Nanobody substitutions on the helix-and-loop surface of a Cardinium ankyrin repeat protein

The binder covers a surface of neighbouring helices and loops, where nonpolar side chains lie beside a few charged ones. This surface belongs to an ankyrin repeat domain-containing protein from the Cardinium endosymbiont of the mite Dermatophagoides farinae; the chain shown may be one domain of it. The binder is a nanobody, a single antibody domain that makes contact through three variable loops (CDR1 to CDR3) and parts of its framework. The structures are models, and every reported effect on binding rests on a computed interface score rather than an experiment. Whether any of these designs really binds is unknown.

Target sequence: MKDNINSVNKDGNTCAHLAVMQLSPTYNPYALKEMLKAYPNDIDLNIKNNEGKAPLDIAKENGDSYVCAIIEEHQKQYPK
Starting binder sequence: EVQLVESGGGLVQAGGSLRLSCVASGIRLSDALVAWYRQPPGNERDWVATIFPELPLYADSVKGRFTVSRDNAKNTLYLQMNSLEPEDTATYYCWDNLRRIWGQGTLVTVSS

Modelled complex:
């Protein structure tokens, strides 16, 4: 189970990448929050997809300051 | 065209079980982040469970009682709900996070 939290799809995206991606500017990042709560030490938010982007990079590109803060706070609490 | 169609809702007594289905078309569930949400009467939609790539994640209120699973051959997401409580009464929806598409919902009513 925990080994799957960092598994990637064909584009190199983890579940965290997909949870941060959006087709619209409005959504609640429930899935991201629950992943971080459930796997606080196991989740690797530094994995880069095939475009060389980590989940935080995607959040910054989207201009989603709320999601950026969630990721940055998690990395501060659980440094790799 | 992407569609998500929920089914399996109904009336059940407290302590009972139901299994919900969400049939997807226009996307492969194995490539998507699709989740179960629920909307209790008069409240906002709340996240229930997600499975992707094969990792189930649950809201605290349903852990140990609900099980999410996926059948890739049928392109169907399931939610097995056990030990149902009146507080589980809600319309249950599938949600495609990437495309921001909801299904039509299926009503679950849990009577005491």
């Amino acid at each position: 189970m925990k080994d799957n939290i960092n598994s990637v799809n064909k584009d190199g995206n983890t579940c965290a990448h997909l949870a941060v991606m959006q087709l619209s500017p409005t959504y609640n990042p429930y899935a991201l929050k629950e992943m971080l709560k459930a796997y606080p030490n196991d989740i690797d938010l530094n994995i880069k997809n095939n475009e060389g982007k980590a989940p935080l990079d995607i959040a910054k590109e989207n201009g989603d300051s709320y999601v950026c803060a969630i990721i940055e706070e998690h990395q501060k609490q659980y440094p790799k | 065209e992407v569609q998500l169609v929920e089914s399996g809702g109904g009336l059940v007594q407290a302590g009972g079980s139901l299994r919900l289905s969400c049939v997807a078309s226009g996307i492969r569930l194995s490539d998507a982040l699709v989740a179960w949400y629920r909307q209790p009467p008069g409240n906002e939609r709340d996240w229930v469970a997600t499975i992707f790539p094969e990792l189930p994640l649950y809201a605290d209120s349903v852990k140990g009682r609900f099980t999410v699973s996926r059948d890739n051959a049928k392109n169907t997401l399931y939610l097995q709900m056990n030990s149902l409580e009146p507080e589980d009464t809600a319309t249950y929806y599938c949600w495609d996070n990437l495309r921001r598409i909801w299904g039509q919902g299926t009503l679950v009513t849990v009577s005491s």

Residues are numbered sequentially along each chain, not by an antibody scheme. In the starting model, binder Leu33 (CDR1), Phe52 (CDR2) and Leu98 (CDR3) meet around target Leu18. Binder Leu55 and Leu57 (CDR2) lie against target Tyr39, with Leu57 also on Met35. Framework residues Tyr37 and Trp47 contact target Tyr30, and Arg100 (CDR3) contacts Leu23 and Ser24. Charge pairs surround this core: binder Asp31 with target Lys10, Asp60 with Lys37, and Lys63 with Glu34. The starting design is the first current lead.

1. Against the target, the Asn97Met form is predicted to perform worse than the current lead. Asn97 sits in CDR3, where its side chain hydrogen-bonds to the backbone of target Leu18. The model does not place Met97 with confidence. A likely reason is that methionine's nonpolar side chain cannot replace that hydrogen bond. The starting design remains the lead.

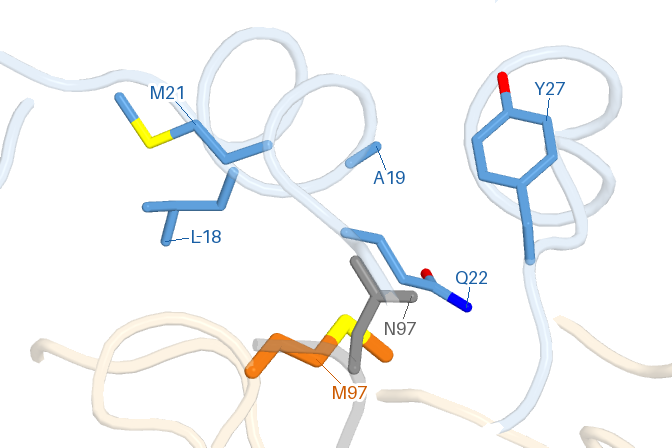
Close-up of Asn97Met, with the old side chain gray, the new one orange and target residues, including Leu18 and Gln22, blue. Only one of the repeated predictions is pictured each time, with dashes for its possible hydrogen bonds; the text follows the consensus of the predictions, so the two can differ.

2. If Leu33Asp + Pro56Tyr + Arg100Ile is made, the binder is expected to bind the target worse. In the lead, Leu33 (CDR1) contacts target Leu18 and Ala19, Pro56 (CDR2) lightly brushes Tyr39, and Arg100 (CDR3) lies on Leu23 and Ser24. None of the three replacements settles into a reliable position. A charged aspartate probably suits the nonpolar Leu18 and Ala19 poorly, but the three effects cannot be separated. The lead is unchanged.

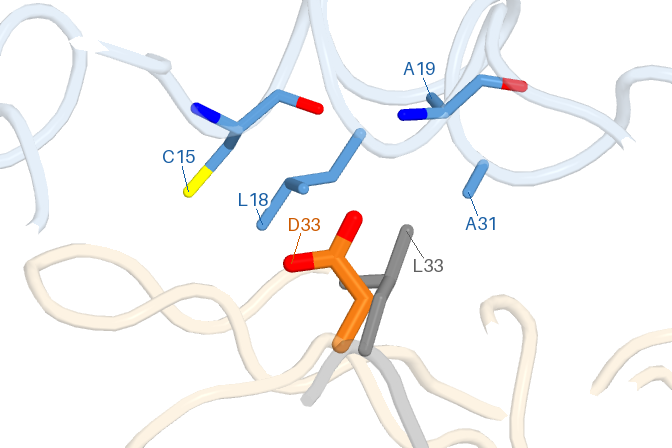
Close-up of Leu33Asp, laid onto the earlier design's pose, near target Leu18 and Ala19.

3. After Pro53Lys, the binder is predicted to show a loss in affinity relative to the current lead. Pro53, in CDR2, makes only slight contact with target Asn4 and Ser7. The model offers no dependable placement for Lys53, so the contacts do not explain the loss. One possibility is that a long, charged side chain is harder to accommodate here than a compact, uncharged one. The starting design stays in place.

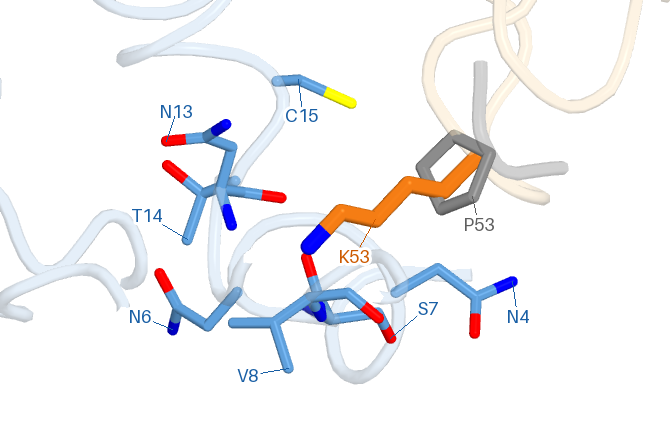
Close-up of Pro53Lys, laid onto the earlier design's pose, near target Asn4 and Ser7.

4. Asn97Gln vs. the current lead (predicted binding): a tie. This substitution returns to the CDR3 position that bonds to the backbone of target Leu18. Gln97 instead hydrogen-bonds to the backbone of target Gln22 and touches Gln22 and Leu23, while binder Trp95 gains contact with Pro25. Glutamine is longer than asparagine but keeps the same polar group, which may be why one hydrogen bond can stand in for another. The lead does not change.

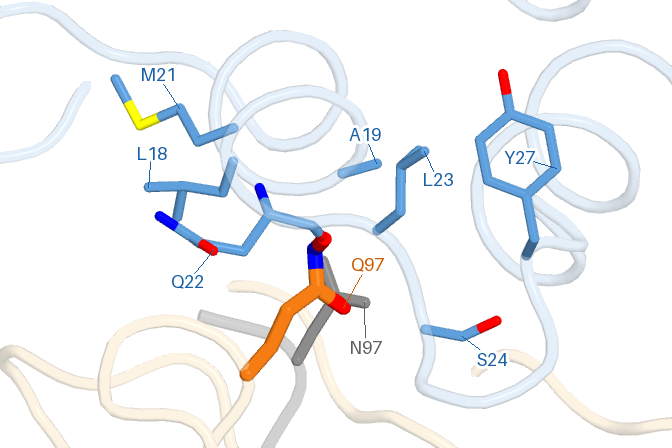
Close-up of Asn97Gln near target Leu18, Gln22 and Leu23.

5. Candidate 5, Leu57Phe, against the target: a predicted improvement on the current lead. Leu57, in CDR2, contacts target Met35 and Tyr39. Phe57 keeps both and adds Glu34, and binder Trp95 now reaches Pro25. The larger aromatic side chain probably covers more of this mostly nonpolar patch. As the only substitution made, Leu57Phe accounts for the gain, and the design carrying Phe57 becomes the current lead.

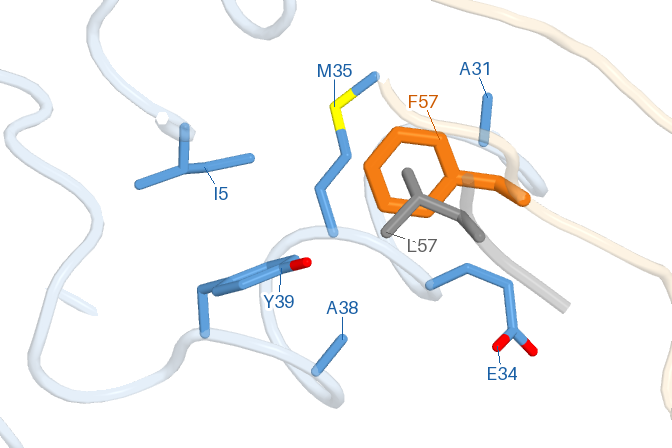
Close-up of Leu57Phe near target Glu34, Met35 and Tyr39.

6. From what the model says, Phe52Tyr + Phe57Leu likely diminishes binding. Both residues are in CDR2. In the lead, Phe52 contacts target Cys15, Leu18 and Met35, while Phe57 contacts Glu34, Met35 and Tyr39. Tyr52 keeps Cys15 and Leu18 but not Met35; Leu57 keeps only Met35, and the salt bridge from binder Lys63 to Glu34 disappears. Since candidate 5 isolates the benefit of Phe57, its removal probably contributes to the loss. The share due to Tyr52 is unresolved, and the Phe57 design remains the lead.

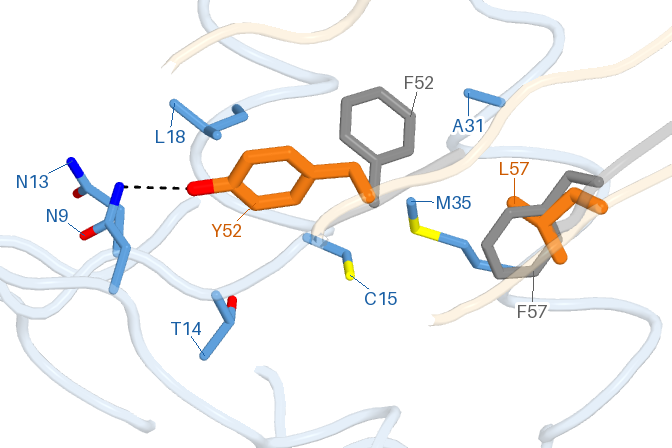
Close-up of Phe52Tyr + Phe57Leu near target Cys15, Leu18 and Met35.

7. Against the target, the Phe52Trp + Glu54Asn form is predicted to perform on a par with the current lead. Trp52 keeps the CDR2 contacts with target Cys15 and Leu18, gives up Met35, touches Asn9 and hydrogen-bonds to the backbone of Ser7. Residue 54, also in CDR2, has no steady target contact as either glutamate or asparagine. Binder Phe57 additionally reaches Ala38. The new contacts may simply offset the lost one. Neither substitution is carried forward.

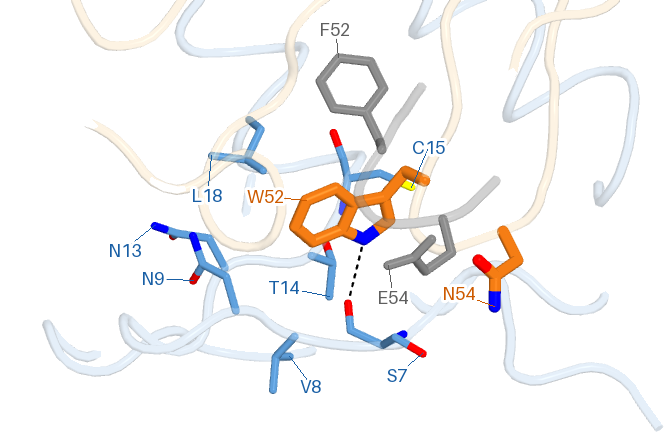
Close-up of Phe52Trp + Glu54Asn near target Ser7, Asn9, Cys15 and Leu18.

8. If Glu54Asp is made, the binder is expected to bind the target equally well. Glu54 has no lasting contact with the target, and neither does Asp54. Aspartate is shorter but carries the same negative charge, so a neutral result is reasonable for a side chain that does little at the interface. The current lead keeps Glu54.

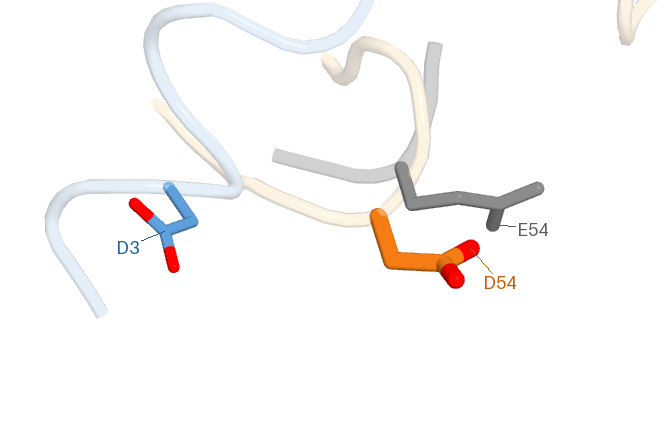
Close-up of Glu54Asp near target Asp3.

9. After Asp31Tyr + Leu55Phe + Tyr58Glu, the binder is predicted to show a large loss in affinity relative to the current lead. In the lead, Asp31 (CDR1) contacts target Lys10, Leu55 (CDR2) contacts Asn4, Ile5 and Tyr39, and Tyr58 (CDR2) sits lightly beside Glu34. All three new side chains are left without a trustworthy placement. Adding a glutamate close to target Glu34 may introduce repulsion, but no single substitution can be blamed. The lead stands.

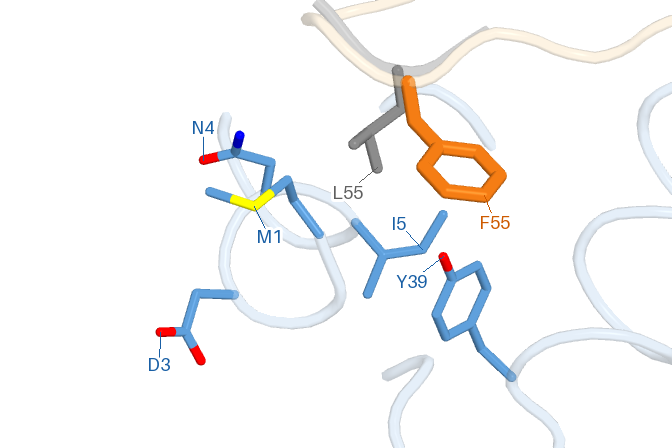
Close-up of Leu55Phe near target Asn4, Ile5 and Tyr39.

10. Glu54Trp + Phe57Tyr + Leu98Lys vs. the current lead (predicted binding): advantage to the current lead. Trp54 gains contact with target Ser7, Asn9, Thr14 and Cys15. Tyr57 keeps Glu34 and Met35 but drops Tyr39. In CDR3, the hydrogen bond from Leu98's backbone to Gln22 is gone, and Lys98 has no steady contact. Elsewhere, binder Phe52 gains Ala19 and Asn97 gains Leu23, while Leu33 loses Leu18. The losses seem to outweigh the additions, although the contacts do not show which substitution matters most. The lead is retained.

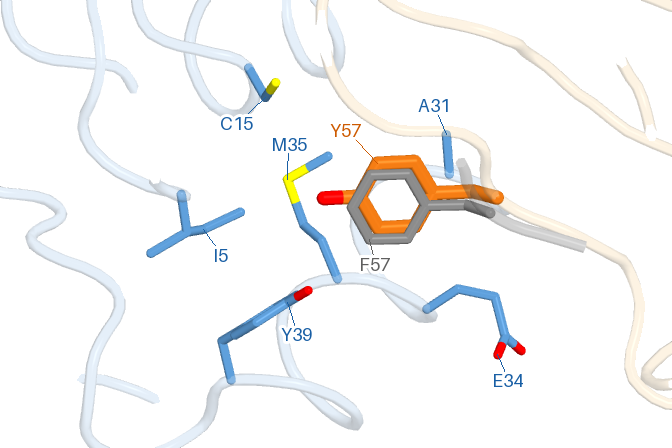
Close-up of Phe57Tyr near target Glu34, Met35 and Tyr39.

11. Candidate 11, Phe52Asp, against the target: a large predicted regression from the current lead. Phe52 lies in CDR2 against target Cys15, Leu18 and Met35. The model finds no convincing position for Asp52. The likely reason is that a small, charged side chain is a poor substitute for an aromatic one beside these largely nonpolar residues. With only one substitution made, the loss belongs to position 52. Phe52 stays in the lead.

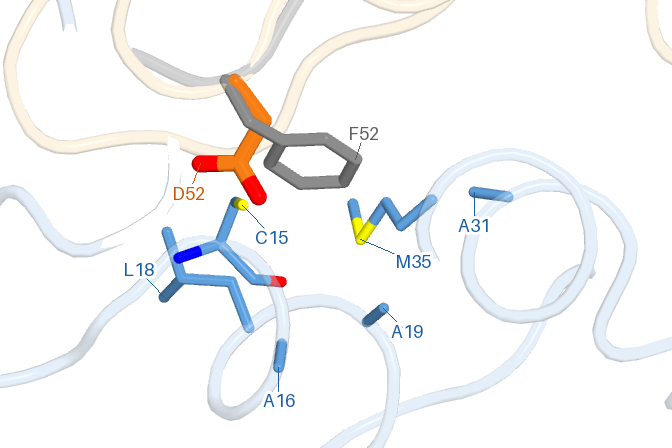
Close-up of Phe52Asp, laid onto the earlier design's pose, near target Cys15, Leu18 and Met35.

12. From what the model says, Asp31Phe + Glu54Lys + Phe57Trp likely diminishes binding, and by a wide margin. The lead has Asp31 against target Lys10, Glu54 without a steady partner, and Phe57 on Glu34, Met35 and Tyr39. The replacements have no well-defined arrangement at the interface. Removing the negative charge facing Lys10 may contribute, but the combination hides the individual effects. The lead remains as before.

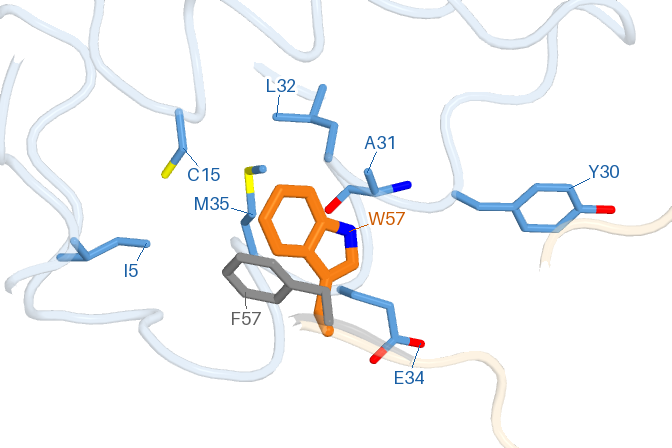
Close-up of Phe57Trp, laid onto the earlier design's pose, near target Glu34 and Met35.

13. Against the target, the Leu55Ala form is predicted to perform worse than the current lead. Leu55, in CDR2, contacts target Asn4, Ile5 and Tyr39; Ala55 retains only Asn4. The binder's pose also shifts. Phe57 loses Glu34 and Met35 and moves onto Asn4, Phe52 gains Asn13, and Asp60 is no longer near the like-charged Glu34. Alanine is probably too small to fill leucine's place. The lead keeps Leu55.

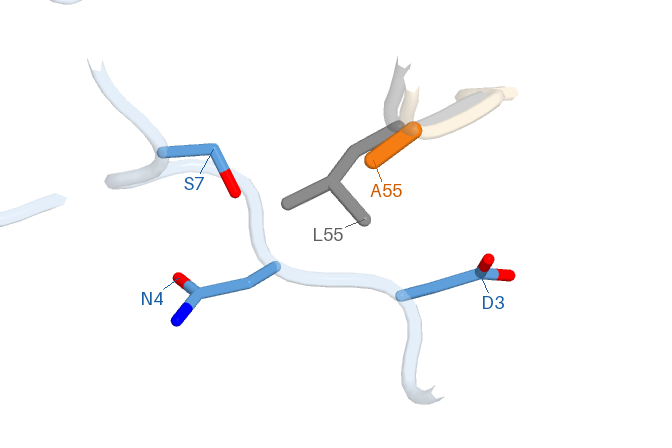
Close-up of Leu55Ala, with the old binder laid onto the new pose, near target Asn4 and Ser7.

14. If Leu33Val + Phe57His + Tyr58Leu is made, the binder is expected to bind the target much worse. In the lead, Leu33 contacts target Leu18, Phe57 covers Glu34, Met35 and Tyr39, and Tyr58 makes slight contact with Glu34. None of the new side chains is positioned with confidence. Histidine is more polar than phenylalanine and may suit the Met35 patch less well, yet the separate contributions remain unknown. The lead is kept.

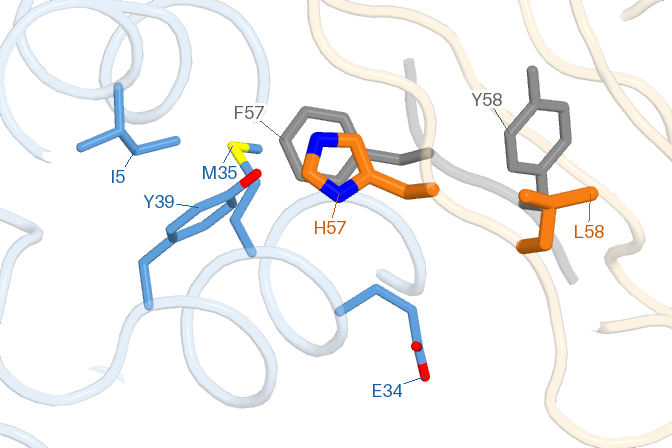
Close-up of Phe57His + Tyr58Leu near target Glu34, Met35 and Tyr39.

15. After Leu33Tyr + Phe52Tyr + Glu54Asp, the binder is predicted to show a gain in affinity over the current lead. Tyr33 keeps the CDR1 contact with target Leu18. Tyr52 retains Cys15 and Leu18 but loses Met35, and Asp54 comes just within reach of Asn4. In the framework, Tyr37 gains Thr26 and Trp47 gains Asn28. Glu54Asp alone is neutral in candidate 8, so the gain probably depends on Tyr33, Tyr52 or the combination. All three substitutions enter the new current lead, alongside Phe57.

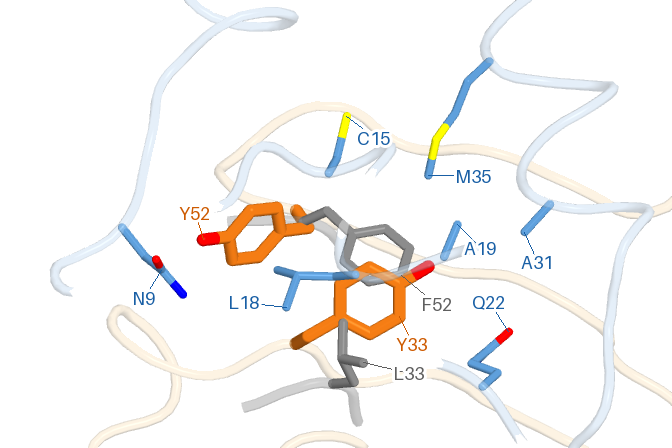
Close-up of Leu33Tyr + Phe52Tyr near target Cys15, Leu18 and Met35.

16. Tyr52Phe + Asn97Gln vs. the current lead (predicted binding): advantage to the variant. Phe52 keeps the contacts that Tyr52 makes with target Cys15 and Leu18. Gln97 preserves the side-chain hydrogen bond to the backbone of Leu18 and adds contact with Leu23, perhaps because it is longer than asparagine. Asn97Gln alone is neutral in the starting design, so its value may depend on its surroundings, and the credit cannot be divided here. Both substitutions are carried forward.

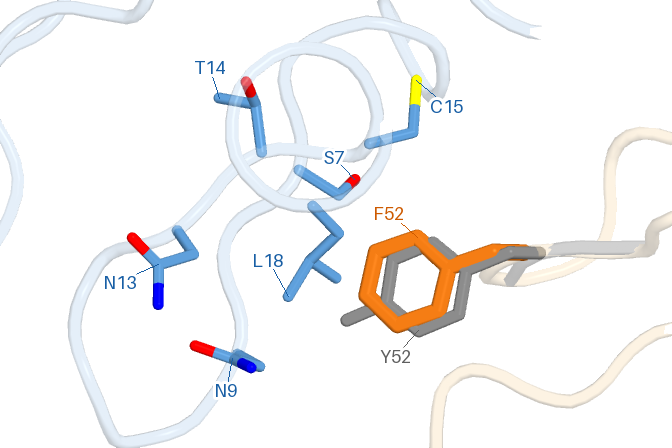
Close-up of Tyr52Phe near target Cys15 and Leu18.

The last candidate is the best design overall. It differs from the starting binder by Leu33Tyr + Glu54Asp + Leu57Phe + Asn97Gln, and its predicted binding is far better. Confidence in its modelled interface is moderate.

Final binder sequence: EVQLVESGGGLVQAGGSLRLSCVASGIRLSDAYVAWYRQPPGNERDWVATIFPDLPFYADSVKGRFTVSRDNAKNTLYLQMNSLEPEDTATYYCWDQLRRIWGQGTLVTVSS

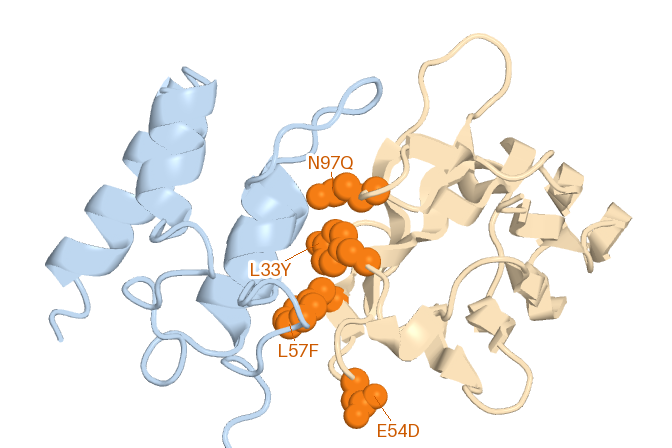
The whole final complex, with the target pale blue, the binder pale orange and the side chains that differ from the start shown as orange spheres.

The predictions favor a binder that places nonpolar and aromatic side chains over the target's Cys15, Leu18, Met35 and Tyr39. Position 57 gives the clearest lesson: phenylalanine improves on leucine when tested alone. Tyrosine, tryptophan and histidine appear there only in losing combinations, so their own effects remain uncertain. Position 52 favors an aromatic residue. Phenylalanine serves well, tyrosine and tryptophan are tolerated in some combinations, and aspartate is strongly disfavored. Position 55 needs more bulk than alanine, and leucine is the best supported choice. At position 33, tyrosine belongs to a successful combination, while aspartate and valine occur only in unsuccessful ones.

At position 97, the predictions favor a polar side chain able to hydrogen-bond to the target's backbone; asparagine and glutamine both manage this, whereas methionine is disfavored. Position 54 is permissive towards aspartate, and the evidence on bulkier or positively charged replacements is confounded by their companions. Around the edge, keeping binder Asp31 near target Lys10, Asp60 near Lys37 and Lys63 near Glu34 is sensible, though no candidate tests these charges alone. The main things to avoid are a charged residue at position 52, lysine at position 53 and the loss of bulk at position 55.